# Nanobody variants against a bacterial YchJ-like domain

The target is a bacterial YchJ-like middle NTF2-like domain-containing protein.

Target sequence: MRTASTAERLMRSRFSAFAVHDAAYLLRSWHPSTRPEEIDFDPRLRWTRLEILGTTDGTPFHTEGTVEFRAHYTVRGEEGSQHENSRFARVDGAWVYVDAME

Starting nanobody, numbered sequentially: EVQLQASGGGFVQPGGSLRLSCAASGATDNVIAMGWFRQAPGKEREFVSAITADWIPTHYYADSVKGRFTISRDNSKNTVYLQMNSLRAEDTATYYCAWRFLVGASDEYNYWGQGTQVTVSS

Predicted complex (target, then binder):
């Protein structure tokens, strides 16, 4: 089955994977050089919405890109959010997450 | 098998507008994105804009053109457009359209148009 065609679409799919605690998908879509050994999910945290704030490159015509986003969540009914500008790259033709930029 | 015809270039004063068109002929099944690149003399070809070829397309722009250029498509004419507003001298370049196709299970391939000259000069 074909993977995401852009870095942004990969980010959206990874957000969904975080929301349903799909560790296998997250590890498969992580750059080998930065991939963690395991992923610990906080069972009290519920990811609720992903807001894409901007991108650089990351198109089907590119092999690298960034996605800046704000991921919204609740913990015990209280709202919060996480802001990140993430790097993405293609490995063997597939988009994967690399790491966060400052 | 796919041929791309780009048009719409010309001479324009700073602050002016132009609309580029890129029409595809031949089989356009398996297209995954259409886009525009440009190349000024002595510089490398650079990305300008792209639109993905799905039901809810995503639009992409290089930082240098955001807010001034708009990419769009007309599927009934197999054509992608680049509306260029608020043109500046630094937008002067040969503009090339590209259509990217999925070939087989995993290979991707670009077809390129001939290019159309855009010159912004007072």

All structures and binding effects described here are computed rather than measured, and may be mistaken.

## 1. Asp54→Lys/Asn110→Tyr

In the starting nanobody, the initial reference, CDR2 residue Asp54 lies against target Arg9 and forms a salt bridge with it. Asn110, in CDR3, rests on target Phe61. The variant scores far below the reference and yields no reliable pose. Lysine would bring a positive charge next to the arginine, and tyrosine may crowd the phenylalanine, but the two effects cannot be separated.

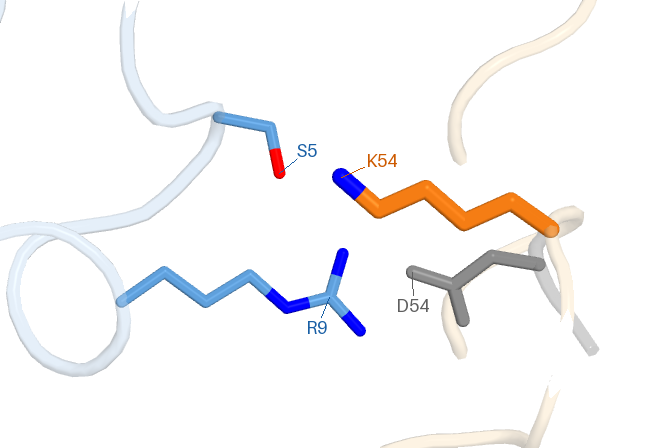
Asp54→Lys near target Ser5 and Arg9, with the variant overlaid on the reference pose (old side chain gray, new side chain orange, target residues blue). In every panel, a dashed line is a polar contact in that particular model; some don't hold up in repeat predictions, and the text doesn't count them.

## 2. Ile32→Ser/Ala33→Val

Both mutations are in CDR1, where Ile32 grazes target Arg2 and Pro60, and Ala33 sits against target Pro60 and Phe61. This pair gives a much poorer predicted binder, with no dependable placement on the target. The branched valine may be too large for its site, or serine may remove hydrophobic support for the loop.

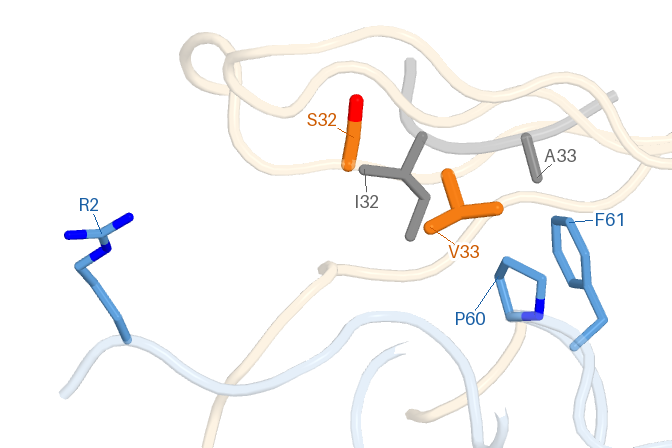
Ile32→Ser and Ala33→Val with target Arg2, Pro60 and Phe61.

## 3. Asp54→Glu/Asn110→Asp

Glutamate lengthens the acidic side chain paired with target Arg9, while aspartate adds a charge to the residue contacting target Phe61. The variant scores below the reference, and its pose is uncertain. A carboxylate would be costly to shield from water beside an aromatic ring, so Asp110 is a plausible cause, though neither mutation is isolated here.

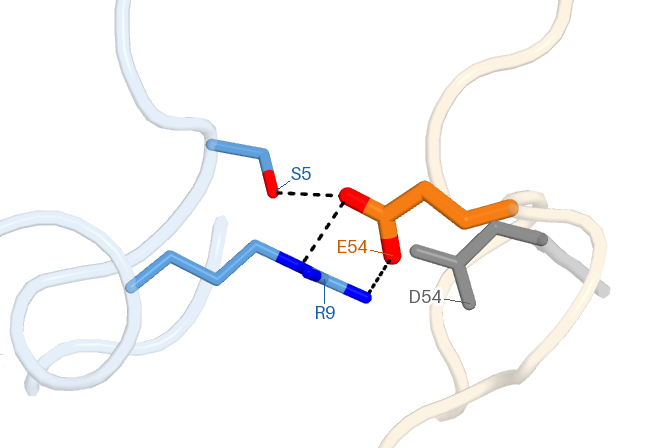
Asp54→Glu with target Ser5 and Arg9.

## 4. Asp54→Leu

Leucine replaces the salt-bridge partner of target Arg9 with a nonpolar side chain of similar shape. On its own, this mutation makes a far poorer predicted binder, for which no convincing complex emerges. Leucine can neither balance the arginine's charge nor accept its hydrogen bonds, which suggests that polar pairing matters more here than shape.

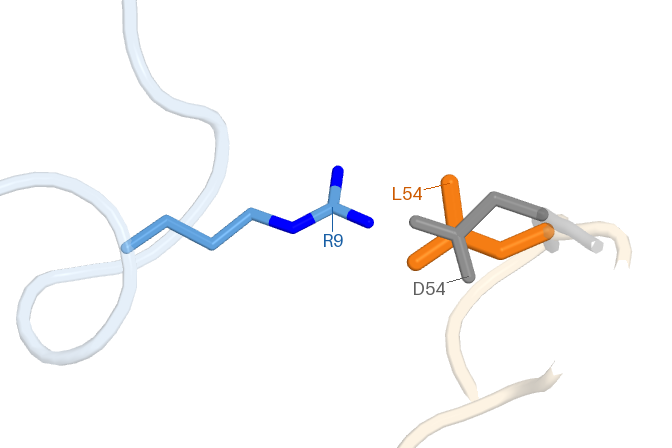
Asp54→Leu with target Arg9.

## 5. Thr58→Leu

Thr58, in CDR2, makes a hydrogen bond to target Arg9. The leucine variant scores above the reference. Leu58 gives up that bond but lies against Glu8 and Arg9 in the target's helix, and framework Tyr60 of the nanobody gains a hydrogen bond to Glu8. Charged side chains have nonpolar stems, and covering these, together with the new tyrosine bond, probably outweighs the loss. This variant becomes the reference, and Leu58 is carried forward.

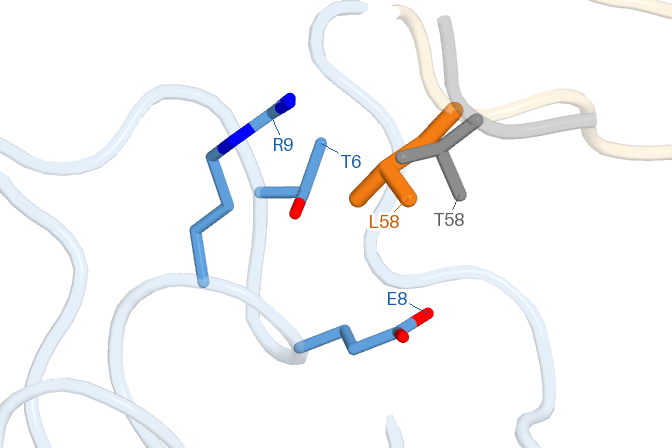
Thr58→Leu with target Thr6, Glu8 and Arg9.

## 6. Ser106→Tyr

Ser106 is a CDR3 residue with no persistent target contact. With tyrosine in its place, the design scores about level with the reference. The ring also finds no lasting partner, which probably explains why the added bulk makes little difference. The mutation is not kept.

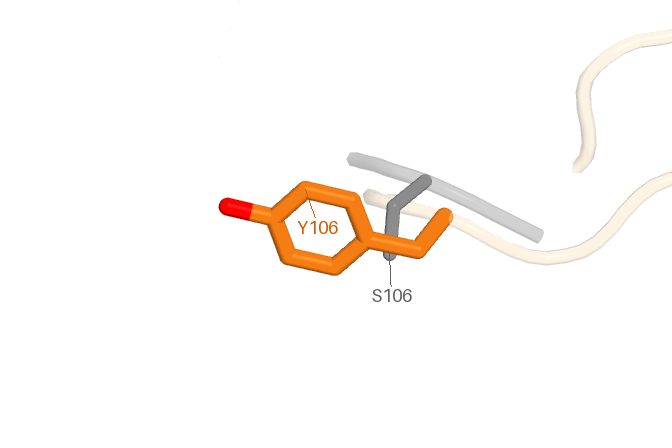
Ser106→Tyr, with no target residue near enough to be drawn.

## 7. Ala33→Gly

This mutation removes the CDR1 methyl group that contacts target Pro60 and Phe61. The variant is neither a better nor a poorer predicted binder to any clear degree. Gly33 only brushes the two residues, so the methyl appears dispensable, perhaps because other nanobody side chains still surround this target loop. The reference retains Ala33.

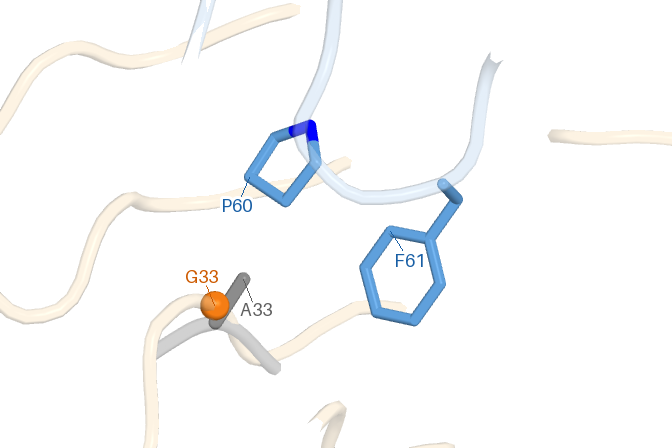
Ala33→Gly with target Pro60 and Phe61.

## 8. Asp54→Tyr

A large, neutral aromatic residue replaces the aspartate that pairs with target Arg9. The result scores far below the reference. Tyr54 instead lies against target Ser5 and hydrogen-bonds to it, while nanobody Leu58 loses its contact with target Glu8. The new interactions apparently cannot make up for the missing salt bridge and the reduced packing on the helix.

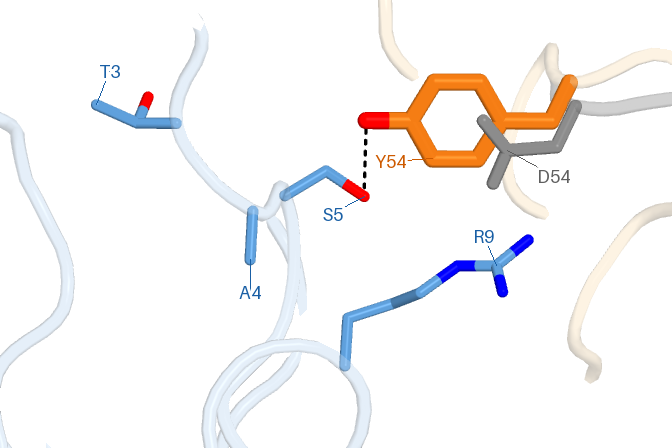
Asp54→Tyr with target Thr3, Ala4, Ser5 and Arg9.

## 9. Asp54→Ser/Arg100→Leu

Asp54 supplies the salt bridge to target Arg9. Arg100, in CDR3, lies against target Pro60 and Phe61 and hydrogen-bonds to the Pro60 backbone, but is also near the like-charged target Arg90. The double mutant is a poorer predicted binder. Ser54 holds Arg9 through a hydrogen bond, Leu100 still covers Pro60 and Phe61, and nanobody Ile32 settles against Pro60. Losing the salt bridge, the backbone bond or both seems to cost more than any relief of charge repulsion returns.

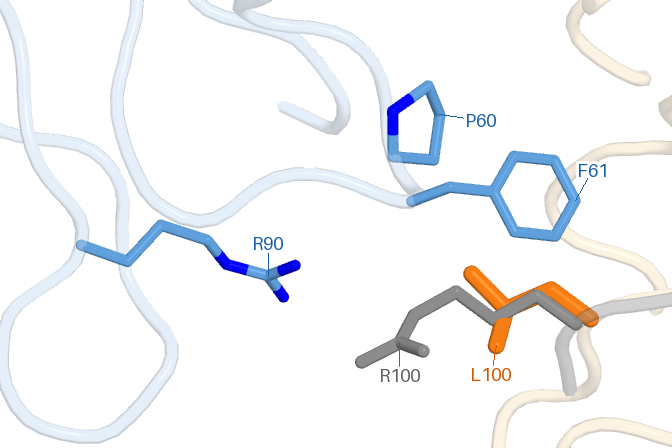
Arg100→Leu with target Pro60, Phe61 and Arg90.

## 10. Asn110→Trp

The largest aromatic side chain replaces the CDR3 asparagine that touches target Phe61. This variant scores far below the reference and cannot be placed with confidence. Aromatic rings often pack well together, but nanobody Ala33, Phe37, Ala50, Ala98 and Arg100 already surround Phe61, probably leaving too little room for an indole. Crowding could also have contributed to the result with tyrosine in variant 1.

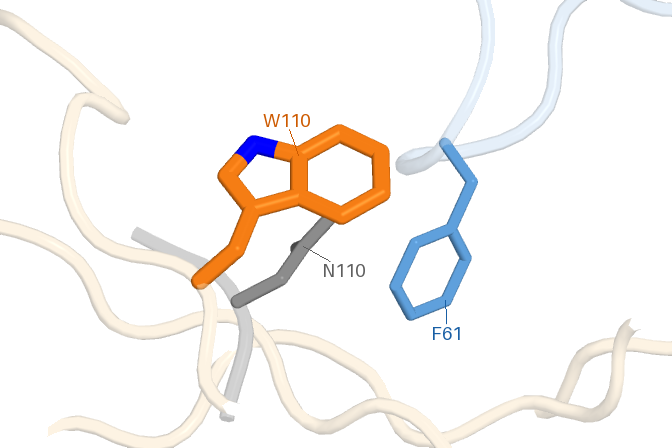
Asn110→Trp with target Phe61.

## 11. Arg100→Ser

Here Arg100 alone is changed, shortening the side chain that spans target Pro60 and Phe61 and bonds to the Pro60 backbone. Serine makes the nanobody a poorer predicted binder. Ser100 still touches Phe61 but loses both interactions with Pro60. Arginine therefore seems worth keeping despite the nearby target Arg90, probably because it combines a long packing surface with a hydrogen-bond donor, which neither serine nor leucine matches.

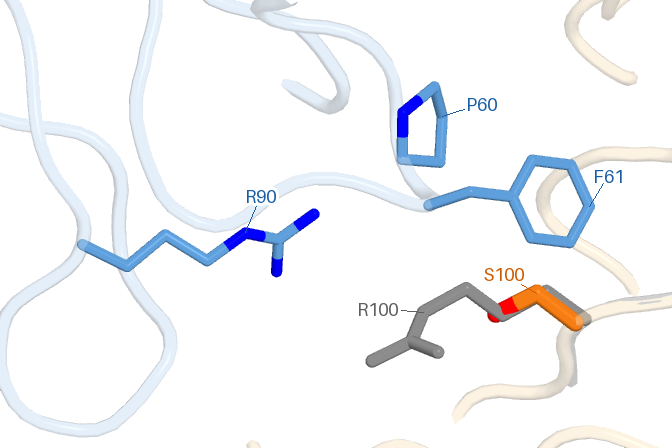
Arg100→Ser with target Pro60, Phe61 and Arg90.

## 12. Met34→Lys/Gly35→Lys

Met34 and Gly35, at the end of CDR1, make only marginal contact with target Phe61. The double lysine variant scores far below the reference, and no trustworthy pose is obtained. This methionine usually points into a nanobody's core, and the glycine leaves space beside the target's ring. Long, charged side chains could disturb the fold, the binding pocket or both.

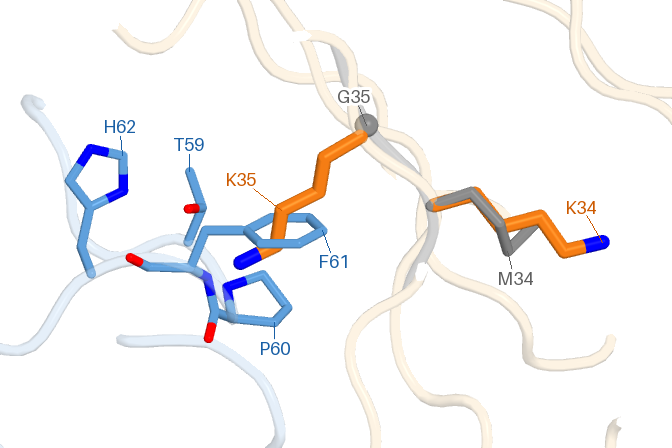
Met34→Lys and Gly35→Lys, with the variant overlaid on the reference pose, beside target Thr59, Pro60, Phe61 and His62.

## 13. Asp54→Ile

Isoleucine puts a branched hydrocarbon in place of the carboxylate facing target Arg9. A much poorer predicted binder results, and its position on the target is unresolved. As with leucine and tyrosine, the likely problem is that the arginine loses its acidic partner.

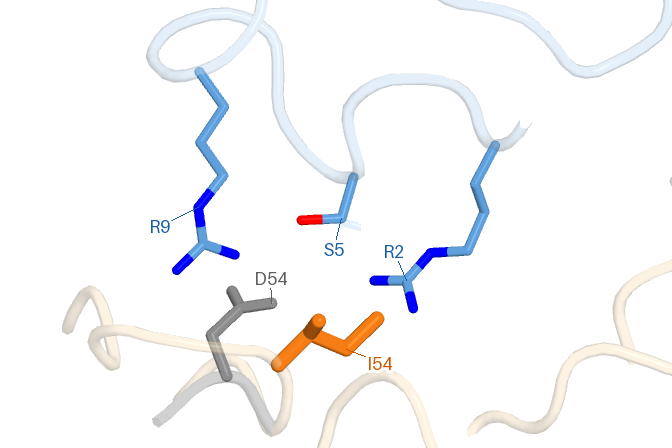
Asp54→Ile with target Arg2, Ser5 and Arg9.

## 14. Thr28→Ile/Asp54→Glu

Thr28, in CDR1, has no consistent target contact, whereas Asp54 is paired with target Arg9. The variant scores about the same as the reference and is not adopted. Ile28 makes no steady contact either. Glu54 preserves both the packing and the salt bridge with Arg9 and adds a hydrogen bond to target Ser5, while nanobody Ile32 comes to rest on target Pro60. Either acid thus appears acceptable at position 54. This points toward Asp110 as the liability in variant 3, although the backgrounds differ.

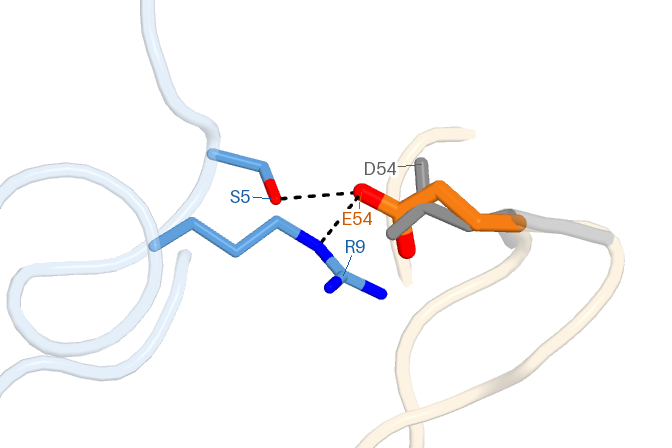
Asp54→Glu with target Ser5 and Arg9.

## 15. Ala33→Phe/Ala98→Val

Both alanines contact target Phe61, Ala33 from CDR1 and Ala98 from CDR3, and Ala33 also meets target Pro60. With both enlarged, the design scores far below the reference and has no well-defined binding mode. The small side chains probably create the cavity that Phe61 occupies, and either replacement could obstruct it.

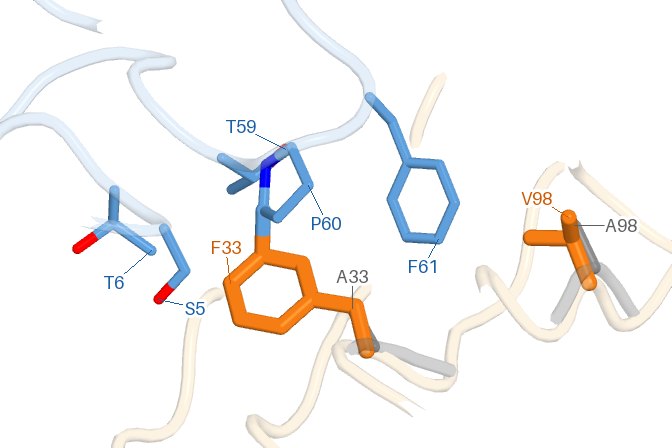
Ala33→Phe and Ala98→Val with target Ser5, Thr6, Thr59, Pro60 and Phe61.

## 16. Ala33→Asp/Ile56→Met

Ala33 borders target Pro60 and Phe61, while Ile56, in CDR2, hydrogen-bonds to target Arg9 through its backbone. This combination is a far poorer predicted binder. Asp33 forms a salt bridge with target Arg2 and stays against Pro60, but no longer contacts Phe61. Met56 keeps the backbone bond. Nanobody Tyr60 gains contact with target Pro60 and loses its hydrogen bond to target Glu8. A charge at the edge of the nonpolar pocket may shift the interface, though a contribution from methionine cannot be excluded.

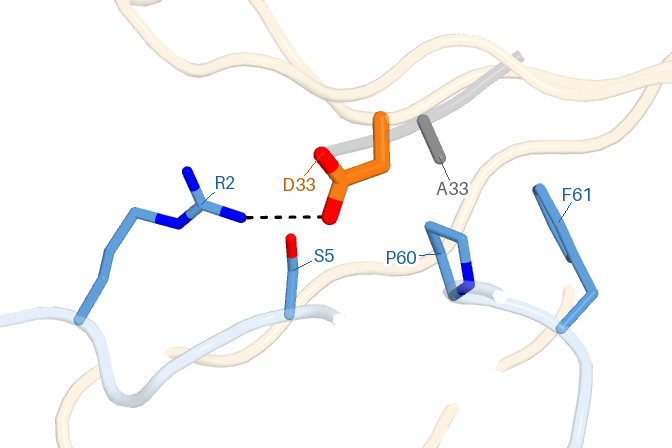
Ala33→Asp with target Arg2, Ser5, Pro60 and Phe61.

## 17. Ile56→Glu/Phe101→Leu

Ile56 meets target Arg9 through its backbone hydrogen bond, and Phe101, in CDR3, has no stable target contact. The variant is a better predicted binder and becomes the reference. Glu56 keeps the backbone bond, and Leu101 likewise has no lasting partner. Nanobody Ile32 now rests on target Pro60, while Asp54 loses its packing against Arg9 but keeps the salt bridge.

These contacts do not clearly explain the gain, since the Ile32 contact also appears in variants 9 and 14. Extra negative charge might suit the region around Arg9, but Glu56 forms no salt bridge, and neither mutation can be credited alone.

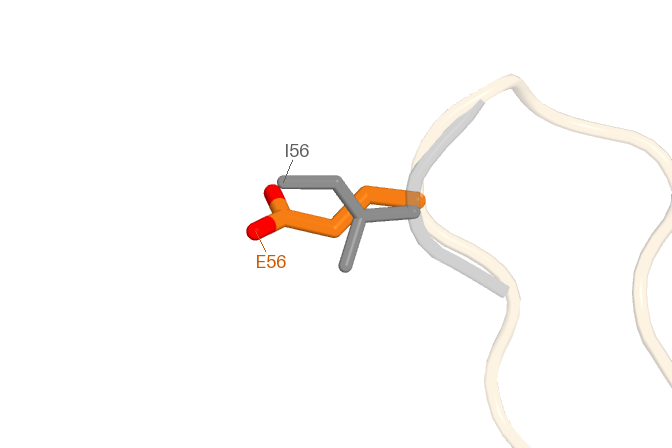
Ile56→Glu, with no target residue near enough to be drawn.

## Final design and the target's preferences

The best design carries Ile56→Glu/Thr58→Leu/Phe101→Leu. It scores far above the starting nanobody, and its interface is predicted with confidence.

Final sequence: EVQLQASGGGFVQPGGSLRLSCAASGATDNVIAMGWFRQAPGKEREFVSAITADWEPLHYYADSVKGRFTISRDNSKNTVYLQMNSLRAEDTATYYCAWRLLVGASDEYNYWGQGTQVTVSS

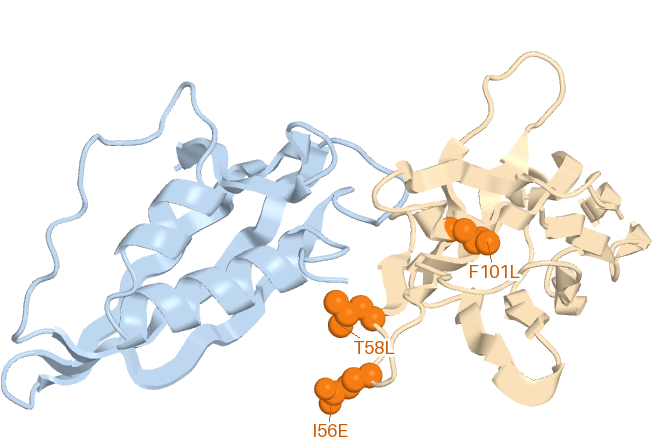
The final complex, with the target in pale blue, the nanobody in pale orange and the side chains that differ from the start as orange spheres.

The predictions favor a binder that receives the target loop from Thr59 to His62 in a largely nonpolar pocket. Nanobody Ala33, Phe37, Ala50, Ala98 and Asn110 surround target Phe61, Ile32 and Thr52 help cover target Pro60, and Phe47 meets target Thr59 and His62. Small residues appear best at positions 33, 35 and 98, although their enlargements are tested only in pairs. Arginine is preferred at position 100, where it packs on the loop and bonds to its backbone. Nearby, nanobody Glu108 pairs with target Arg90.

At the target's helix, the predictions favor aspartate or glutamate at position 54 to pair with Arg9, and leucine at position 58 to cover Glu8 and Arg9. Nanobody Tyr60 adds hydrogen bonds to target Thr6 and Glu8. Position 56 binds through its backbone and accommodates glutamate.

The changes predicted to be worth avoiding are removing the acid at position 54, replacing Arg100 with a shorter neutral residue, and adding bulk or charge to the pocket around target Phe61.